The target is bacterial aminoglycoside N(6')-acetyltransferase type 1.

Target sequence: MQIKELTSENVEALAHLFVELWPECTFETEFEYCKQILSKEDQTAFLIKQKDEYIAFAYLSLRNDFVEGATSYPIAYLEGIYVKESYRNTGLASKLIQRAEQWAKESGSSQLASDVEIDNEQSIQFHKKSGFLEENRIVCFIKDLKSG

Starting minibinder sequence: GLFNLNFPPPNFGKPITKEEWELHLERLELLAEKLEEAQEDYKKYDALYKEKKAANDPEAGEAFFNLRWAGKDVKYYSRSFYYQQSIVQKMAAQ

Predicted structure:
């Protein structure tokens, strides 16, 4: 089992994993996006390879915008994390977080930030166990205005 | 999202200069414009995705991709806008 940084050799595998995480997207669209990550110095991804299969990723960026709890900028941000269902609860996500922390330090960030949908209890608990502090919650409301 | 405006907050331990006022107000206006554009994009792609998904249109995936990024842009500009608004409010209290 190996953790590998995103390169031209594994970008296609990353796109396949992106489509597993966001199945509403097409592979072609995600593949073009993942290739753009390769060209950006402020973004990267780490993949886990098991034998000949890529089974997990963490997608990271450096942000210069406001982030709740940030004390300095740029701040490393976990944009996405995914482990194939059959490999969950085996410590792979934790290994990806450890590699992301290392990348954050290498990039000059003293913090790693993330966000989770409020109804994703599994990911909320994972973040807490990984040492993230909950800084804010947002509940969004919408009211459709009908004529009459 | 592509928008990255880093304006350091003023030193609230000293008087606020006219230039600082103008820069932070200008940034607030720019963020409001970007937020509005992102919200319009979100509404557009949300409607388009729902339409294409219901029709089993193969372009539903591209619509969803744009919807996801518009949602991230709304989140990004919303947080930046309200943070900048808090800075301007604090400057006004000086």
């Amino acid at each position: 089992m190996q953790i590998k940084e995103l390169t031209s050799e594994n970008v296609e595998a990353l796109a396949h994993l992106f489509v597993e995480l966001w199945p509403e997207c097409t592979f072609e669209t995600e593949f073009e996006y993942c290739k753009q990550i390769l060209s950006k110095e402020d973004q990267t991804a780490f993949l886990i390879k098991q034998k000949d299969e890529y089974i997990a990723f963490a997608y990271l960026s450096l942000r210069n915008d406001f982030v709740e709890g940030a004390t300095s900028y740029p701040i490393a941000y976990l944009e996405g994390i995914y482990v194939k269902e059959s490999y969950r609860n085996t410590g792979l996500a934790s290994k990806l977080i450890q590699r992301a922390e290392q990348w954050a330090k290498e990039s000059g960030s003293s913090q790693l930030a993330s966000d989770v949908e409020i109804d994703n209890e599994q990911s909320i608990q994972f973040h807490k166990k990984s040492g993230f502090l909950e800084e804010n919650r947002i509940v969004c409301f919408i009211k459709d205005l009908k004529s009459g | 999202g592509l928008f990255n405006l880093n304006f350091p907050p003023p030193n609230f331990g000293k008087p606020i200069t006219k230039e600082e006022w103008e820069l932070h107000l200008e940034r607030l206006e720019l963020l409001a414009e970007k937020l509005e554009e992102a919200q319009e994009d979100y509404k557009k792609y949300d409607a388009l995705y729902k339409e294409k998904k219901a029709a089993n249109d193969p372009e539903a995936g591209e619509a969803f991709f744009n919807l996801r990024w518009a949602g991230k842009d709304v989140k990004y500009y919303s947080r930046s806008f309200y943070y900048q608004q808090s800075i301007v409010q604090k400057m006004a209290a000086q």

No experiment backs the structures or binding outcomes described here; all are computed predictions.

## Round 1: p.Arg68His

With p.Arg68His, in the binder's second helix, the design scored below the starting sequence, which remained the running best. Neither version could be placed reliably on the target, so no contact explained the drop.

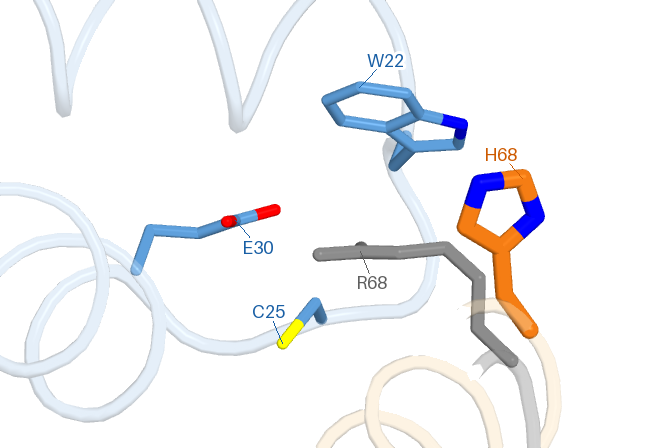
Binder change p.Arg68His, with the old side chain in gray, the new one in orange, and target Trp22, Cys25 and Glu30 in blue. In every panel, a dashed line is a polar contact in that particular model; the description keeps to bonds found in a majority of the models.

## Round 2: p.Glu62Asn

The change p.Glu62Asn scored level with the running best and was not kept. It removed a negative charge from the second helix, but the binding mode was uncertain both before and after.

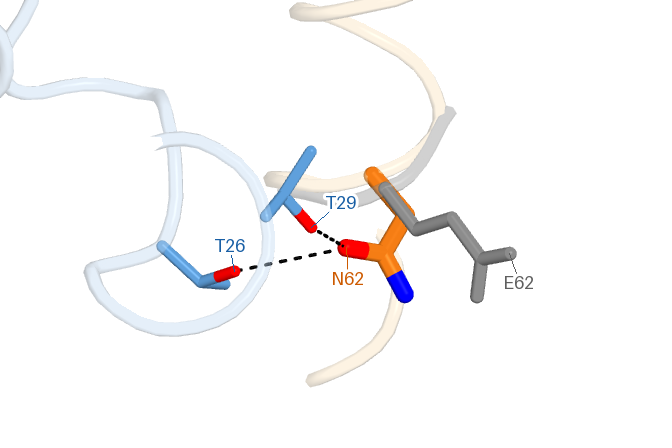
Binder change p.Glu62Asn with target Thr26 and Thr29.

## Round 3: p.Asn6Thr

In a binder loop, p.Asn6Thr left predicted binding about the same. Exchanging one small polar side chain for another did not settle where the binder sat, and the starting sequence stayed.

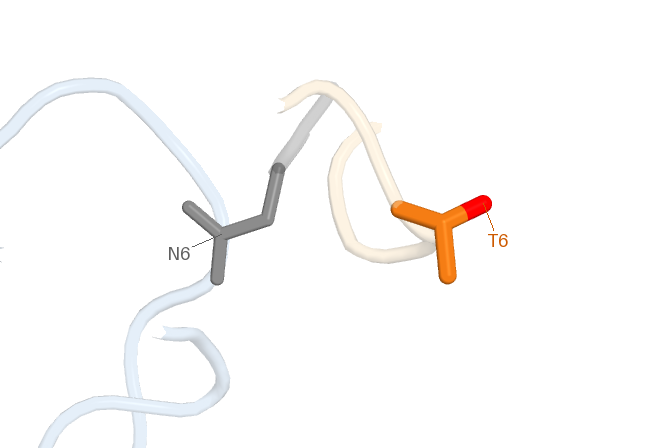
Binder change p.Asn6Thr, with the old binder overlaid on the new pose and no target residue near enough to draw.

## Round 4: p.Arg79Asn

The p.Arg79Asn variant roughly tied with the running best and was set aside. The new second-helix asparagine rested against target Phe66, whereas the arginine had no dependable placement, but that contact brought no clear advantage.

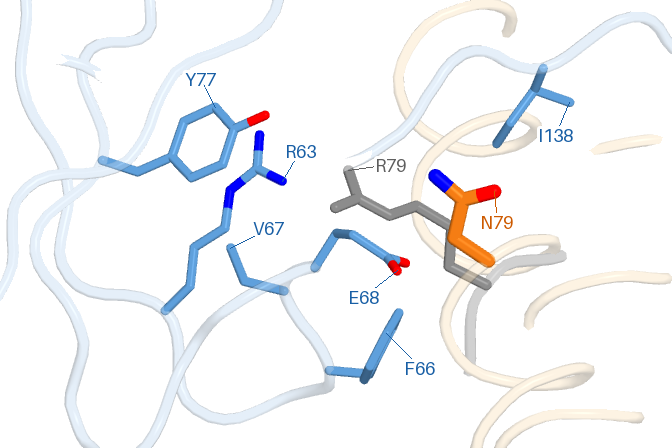
Binder change p.Arg79Asn with target residues including Phe66, Glu68 and Ile138.

## Round 5: p.Arg68Gln + p.Tyr83Ser

Together, p.Arg68Gln + p.Tyr83Ser were predicted to destabilize the complex and were dropped. The second helix lost a positive charge and an aromatic ring at once. Without a trustworthy model of either complex, the cost could not be traced to a contact or to either change.

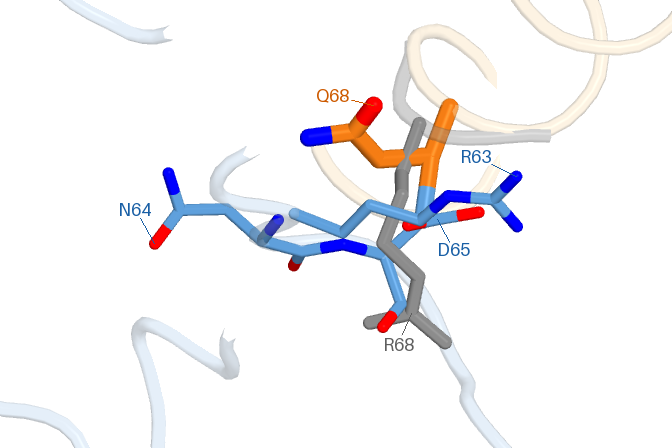
Binder change p.Arg68Gln, with the old binder overlaid on the new pose, beside target Arg63, Asn64 and Asp65.

## Round 6: p.Phe65Thr

The design carrying p.Phe65Thr was expected to be a far stronger binder and became the running best. Where the phenylalanine version had no well-defined binding mode, binder Thr65 now nestled against target Cys25, Thr29, Glu30 and Tyr33. It also hydrogen-bonded to the backbone of target Thr26.

Threonine offers a methyl group for packing and a hydroxyl for hydrogen bonding in a compact side chain. That combination probably let the second helix sit close against a partly polar site, where a phenyl ring is bulky and cannot make the same bond.

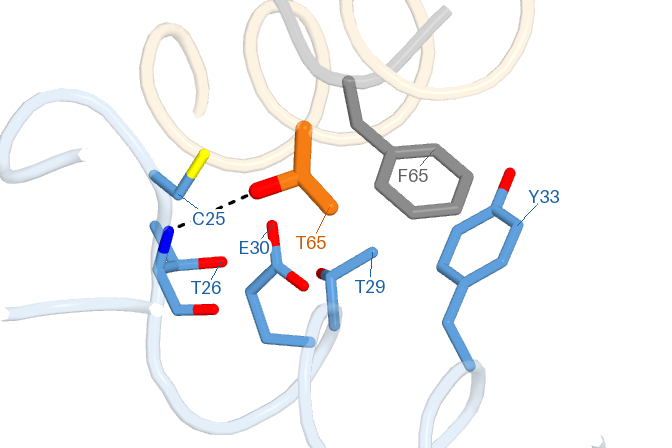
Binder change p.Phe65Thr with target Cys25, Thr26, Thr29, Glu30 and Tyr33.

## Round 7: p.Leu31Arg

On the binder's first helix, p.Leu31Arg made little predicted difference and was not carried forward. The leucine had only grazed target Asp65, while the arginine formed a salt bridge with it, and binder Trp69 gained contact with target Ile37. However, binder Arg27 lost its own bridge to the same aspartate, suggesting that one arginine had simply taken over from another.

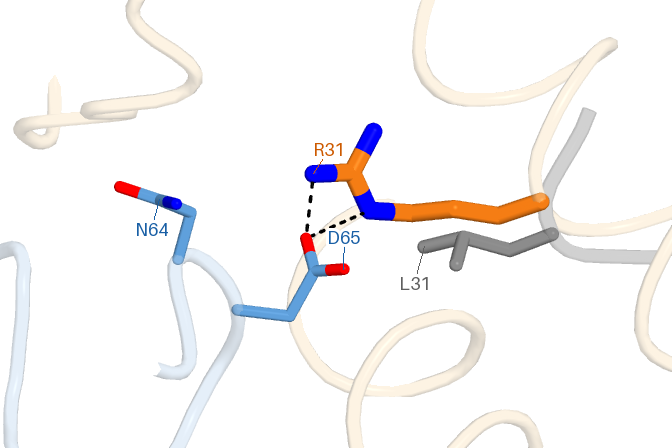
Binder change p.Leu31Arg with target Asn64 and Asp65.

## Round 8: p.Tyr76Arg

The change p.Tyr76Arg was predicted to stabilize the complex and joined Thr65 in the running best. The second-helix tyrosine had lain against target Arg63 and hydrogen-bonded to target Asp65. Arginine kept the packing and made a salt bridge to the aspartate, which plausibly outweighed the cost of bringing two positive side chains together.

Elsewhere, binder Ser80 gained hydrogen bonds to target Asp65 and the backbone of target Phe66. Binder Arg27 lost its bridge to that aspartate, and binder Lys72 stopped packing against target Glu79, so the gain may have reflected the whole rearrangement.

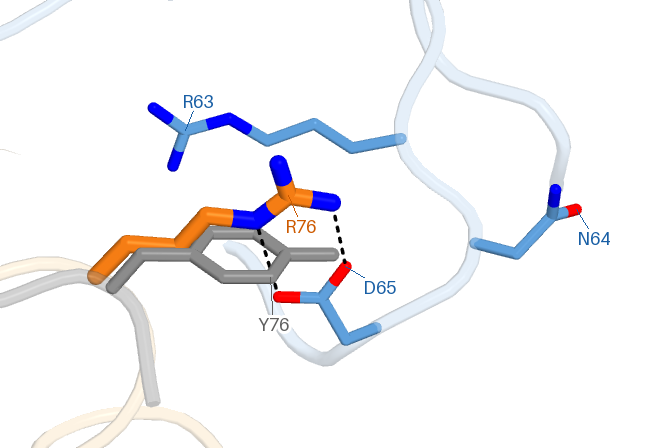
Binder change p.Tyr76Arg with target Arg63, Asn64 and Asp65.

## Round 9: p.Glu62Lys + p.Arg68Gln

The pair p.Glu62Lys + p.Arg68Gln scored on a par with the running best and was not adopted. Binder position 62 only brushed target Thr26 and Thr29 with either charge. Binder Gln68 kept the arginine's packing against target Trp22 but lost its salt bridge to target Glu30, while binder Lys53 gained one to target Glu24. Either the lost bridge mattered little here or the other differences offset it.

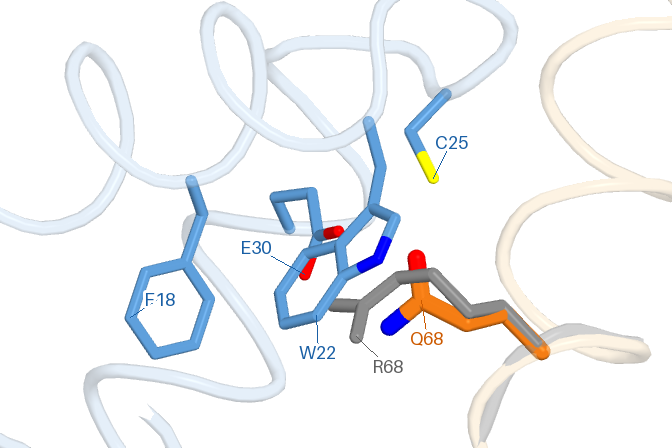
Binder change p.Arg68Gln with target Phe18, Trp22, Cys25 and Glu30.

## Round 10: p.Phe64Met

With p.Phe64Met, the design scored far below the running best and was discarded. Binder Phe64 had pressed against target Glu24 and Cys25 from the second helix, and with methionine the binder could no longer be positioned with confidence. Both residues are hydrophobic, so the ring's flat, rigid surface probably supplied something a flexible chain could not.

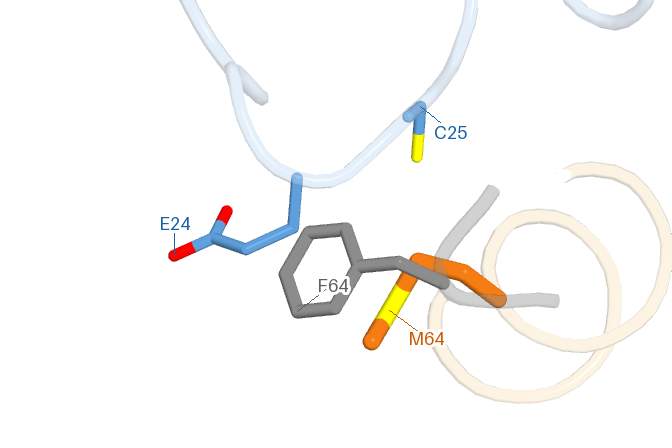
Binder change p.Phe64Met with target Glu24 and Cys25.

## Round 11: p.Trp69Arg + p.Tyr83Phe

The combination p.Trp69Arg + p.Tyr83Phe was expected to give a much weaker binder, and the running best stood. Binder Trp69 had packed against target Phe18, Tyr33 and Tyr59 and hydrogen-bonded to target Glu30. Arginine retained only the Tyr33 contact. Further along the helix, binder position 83 touched target Phe66 with either ring.

Binder Thr65 also exchanged its backbone bond to target Thr26 and its packing against target Glu30 for a hydrogen bond to that glutamate. Binder Lys75 lost its bridge to target Asp115, although binder Lys72 regained packing against target Glu79. Removing the indole from an aromatic cluster seemed the likelier cause of the drop, but neither change was tested alone.

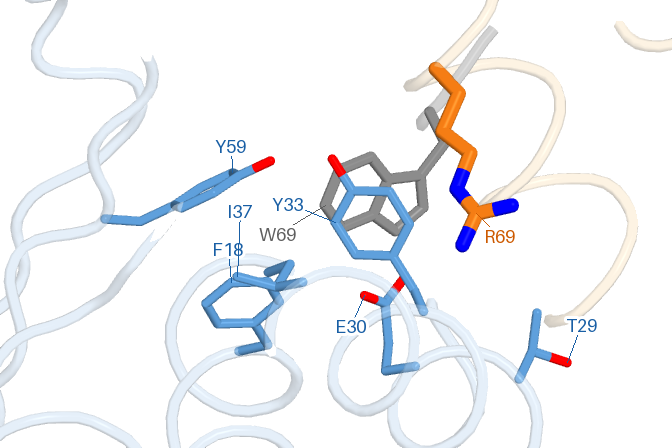
Binder change p.Trp69Arg with target residues including Phe18, Glu30, Tyr33 and Tyr59.

## Round 12: p.Thr65Phe

The reversion p.Thr65Phe was predicted to destabilize the complex greatly, so threonine stayed. Phenylalanine still reached target Cys25, Thr29, Glu30 and Tyr33, but made no bond to the backbone of target Thr26. Binder Asn66 lost its hydrogen bond to target Tyr33, and binder Trp69 lost its contacts with target Phe18 and Glu30. The larger ring appeared to fit at its neighbours' expense.

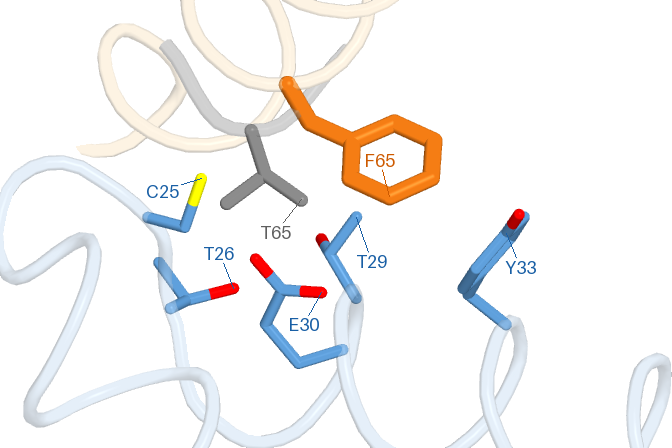
Binder change p.Thr65Phe with target Cys25, Thr26, Thr29, Glu30 and Tyr33.

## Round 13: p.Phe3Leu + p.Arg79Lys

The design with p.Phe3Leu + p.Arg79Lys scored above the running best and replaced it. Binder position 3, in a loop, had no lasting target contact as either residue. At binder position 79, lysine preserved the salt bridge to target Glu68 and packed against that glutamate instead of target Ile138.

Binder Asn6 picked up contact with target Asn64 and binder Lys53 bridged to target Glu24, while binder Ser80 lost its bond to the backbone of target Phe66. Lysine may have fitted beside the glutamate more comfortably, but the credit could not be divided between the two changes.

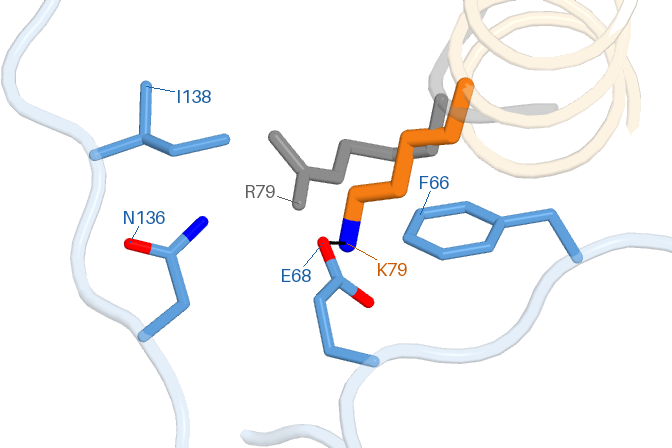
Binder change p.Arg79Lys with target Phe66, Glu68, Asn136 and Ile138.

## Round 14: p.Lys75Leu + p.Lys79Arg

Introducing p.Lys75Leu + p.Lys79Arg gave a design that scored far below the running best, and neither change was kept. Binder Lys75 had formed salt bridges with target Asp115 and Glu117, whereas leucine scarcely reached Asp115. Binder Arg79 kept the bridge to target Glu68 and hydrogen-bonded to target Tyr77, but came close to the positive charge of target Arg63.

New contacts from binder Arg76 to target Asp65 and from binder Ser80 to the backbone of target Phe66 did not compensate. Since earlier running bests had carried Arg79, losing the lysine at the acidic patch was the more plausible main cost, though this was not isolated.

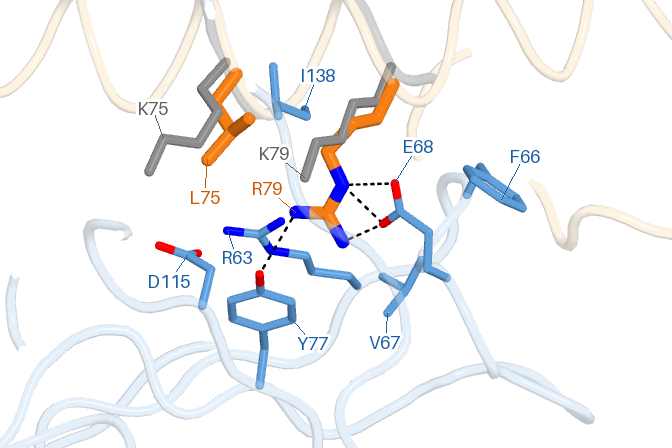
Binder changes p.Lys75Leu + p.Lys79Arg with target residues including Arg63, Glu68, Tyr77 and Asp115.

## Round 15: p.Leu5Glu

Predicted binding held steady with p.Leu5Glu, which was not retained. Both side chains merely skimmed target Asn64 from the binder's loop. The neighbouring binder Asn6 lost its packing against that residue at no evident cost.

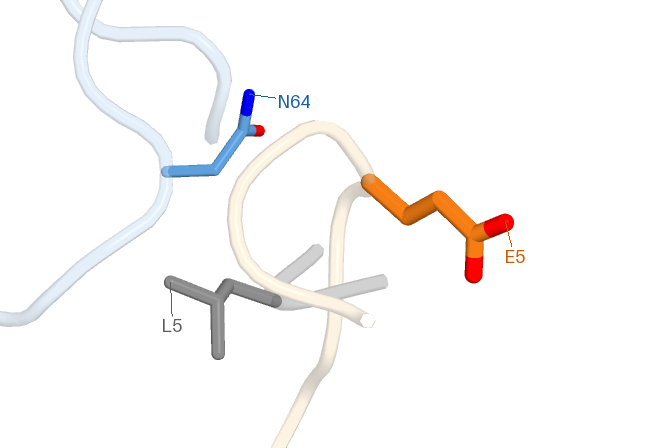
Binder change p.Leu5Glu, with the old binder overlaid on the new pose, beside target Asn64.

## Round 16: p.Asn6Phe

The p.Asn6Phe variant scored about even with the running best, which stayed as it was. The asparagine had leaned on target Asn64, while phenylalanine found no consistent partner, and binder Trp69 gained contact with target Ile37. As in the previous round, the loop contact looked dispensable.

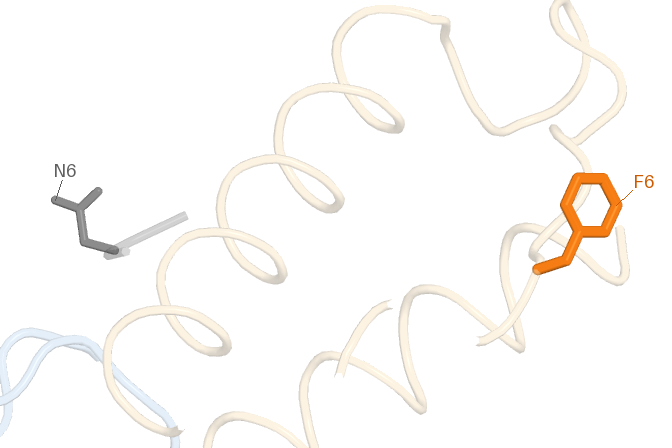
Binder change p.Asn6Phe, with the old binder overlaid on the new pose and no target residue within drawing range.

## Round 17: p.Thr65Phe

Applied to the updated running best, p.Thr65Phe was expected to yield a far weaker binder and was rejected. The ring touched the same target residues that threonine had packed against, but lacked the backbone bond to target Thr26. Binder Asn66 lost its bond to target Tyr33, and binder Tyr49 and Lys53 both let go of target Glu24.

Binder Asn6, Arg76 and Lys79 gained packing against target Tyr73, Asp65 and Phe66, respectively. Those contacts apparently could not replace the lost polar interactions.

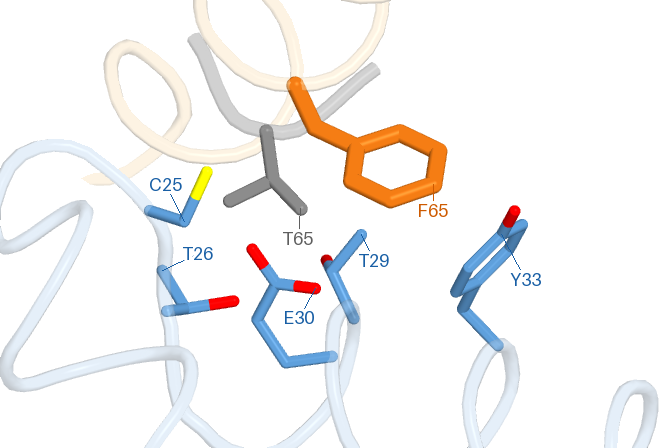
Binder change p.Thr65Phe beside target Cys25, Thr26, Thr29, Glu30 and Tyr33.

## Round 18: p.Glu62Tyr

The change p.Glu62Tyr was predicted to leave the complex about as stable as before and was not kept. Tyrosine packed against target Thr29, where glutamate had made only glancing contact with target Thr26 and Thr29. Like asparagine and lysine before it, it suggested a tolerant position at the edge of the interface.

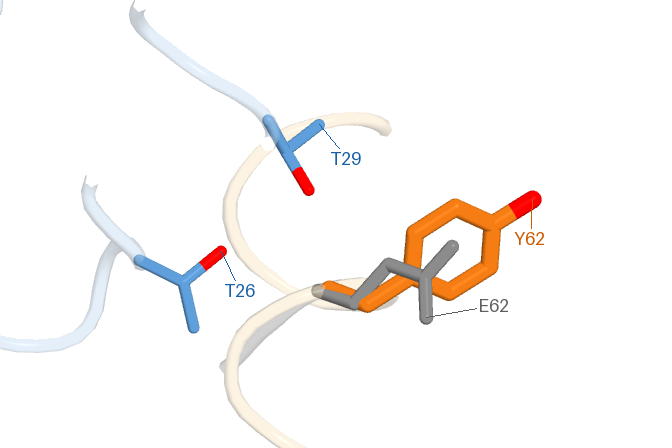
Binder change p.Glu62Tyr with target Thr26 and Thr29.

## The final design and what the target wants

The best design overall came from round 13 and carried p.Phe3Leu + p.Phe65Thr + p.Tyr76Arg + p.Arg79Lys. It scored far above the start and had a confidently predicted interface.

Final sequence: GLLNLNFPPPNFGKPITKEEWELHLERLELLAEKLEEAQEDYKKYDALYKEKKAANDPEAGEAFTNLRWAGKDVKRYSKSFYYQQSIVQKMAAQ

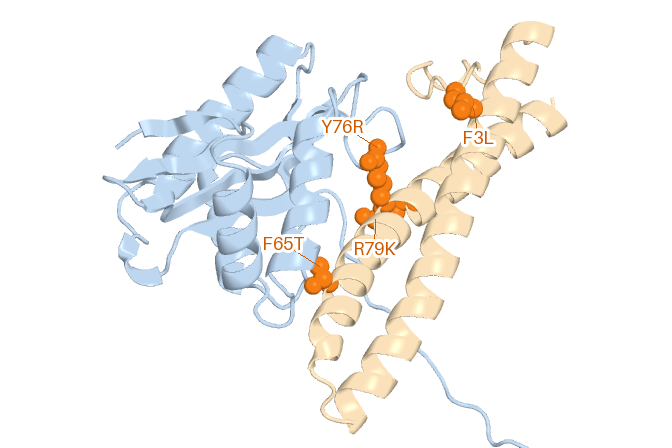
The whole final complex, with the target in pale blue, the binder in pale orange and the side chains that differ from the start as orange spheres.

The predictions favored an interface carried by the binder's second helix, anchored by a small polar residue flanked by aromatics. The firmest evidence was for binder Thr65, which packed compactly and bonded to the backbone of target Thr26. Binder position 64 favored a phenyl ring against target Glu24 and Cys25. Position 69 appeared to need tryptophan to span target Phe18, Tyr33 and Tyr59 while bonding to Glu30, although that evidence came from a paired change.

Further along the helix, the models favored positive side chains facing the target's acids. Binder Arg76 paired with target Asp65 and was supported by a single change. Binder Lys75, facing target Asp115 and Glu117, and binder Lys79, facing target Glu68, were supported by paired changes. Binder Lys72 with target Glu79, binder Ser80 with target Asp65 and binder Tyr83 with target Phe66 completed this stretch, but were never tested individually.

The predictions argued against a bulky ring at binder position 65 or methionine at 64, and probably against arginine at 69 or leucine at 75. They offered little reward for the changes tried at binder positions 5, 6 and 62, or for adding a salt bridge that only displaced an existing one.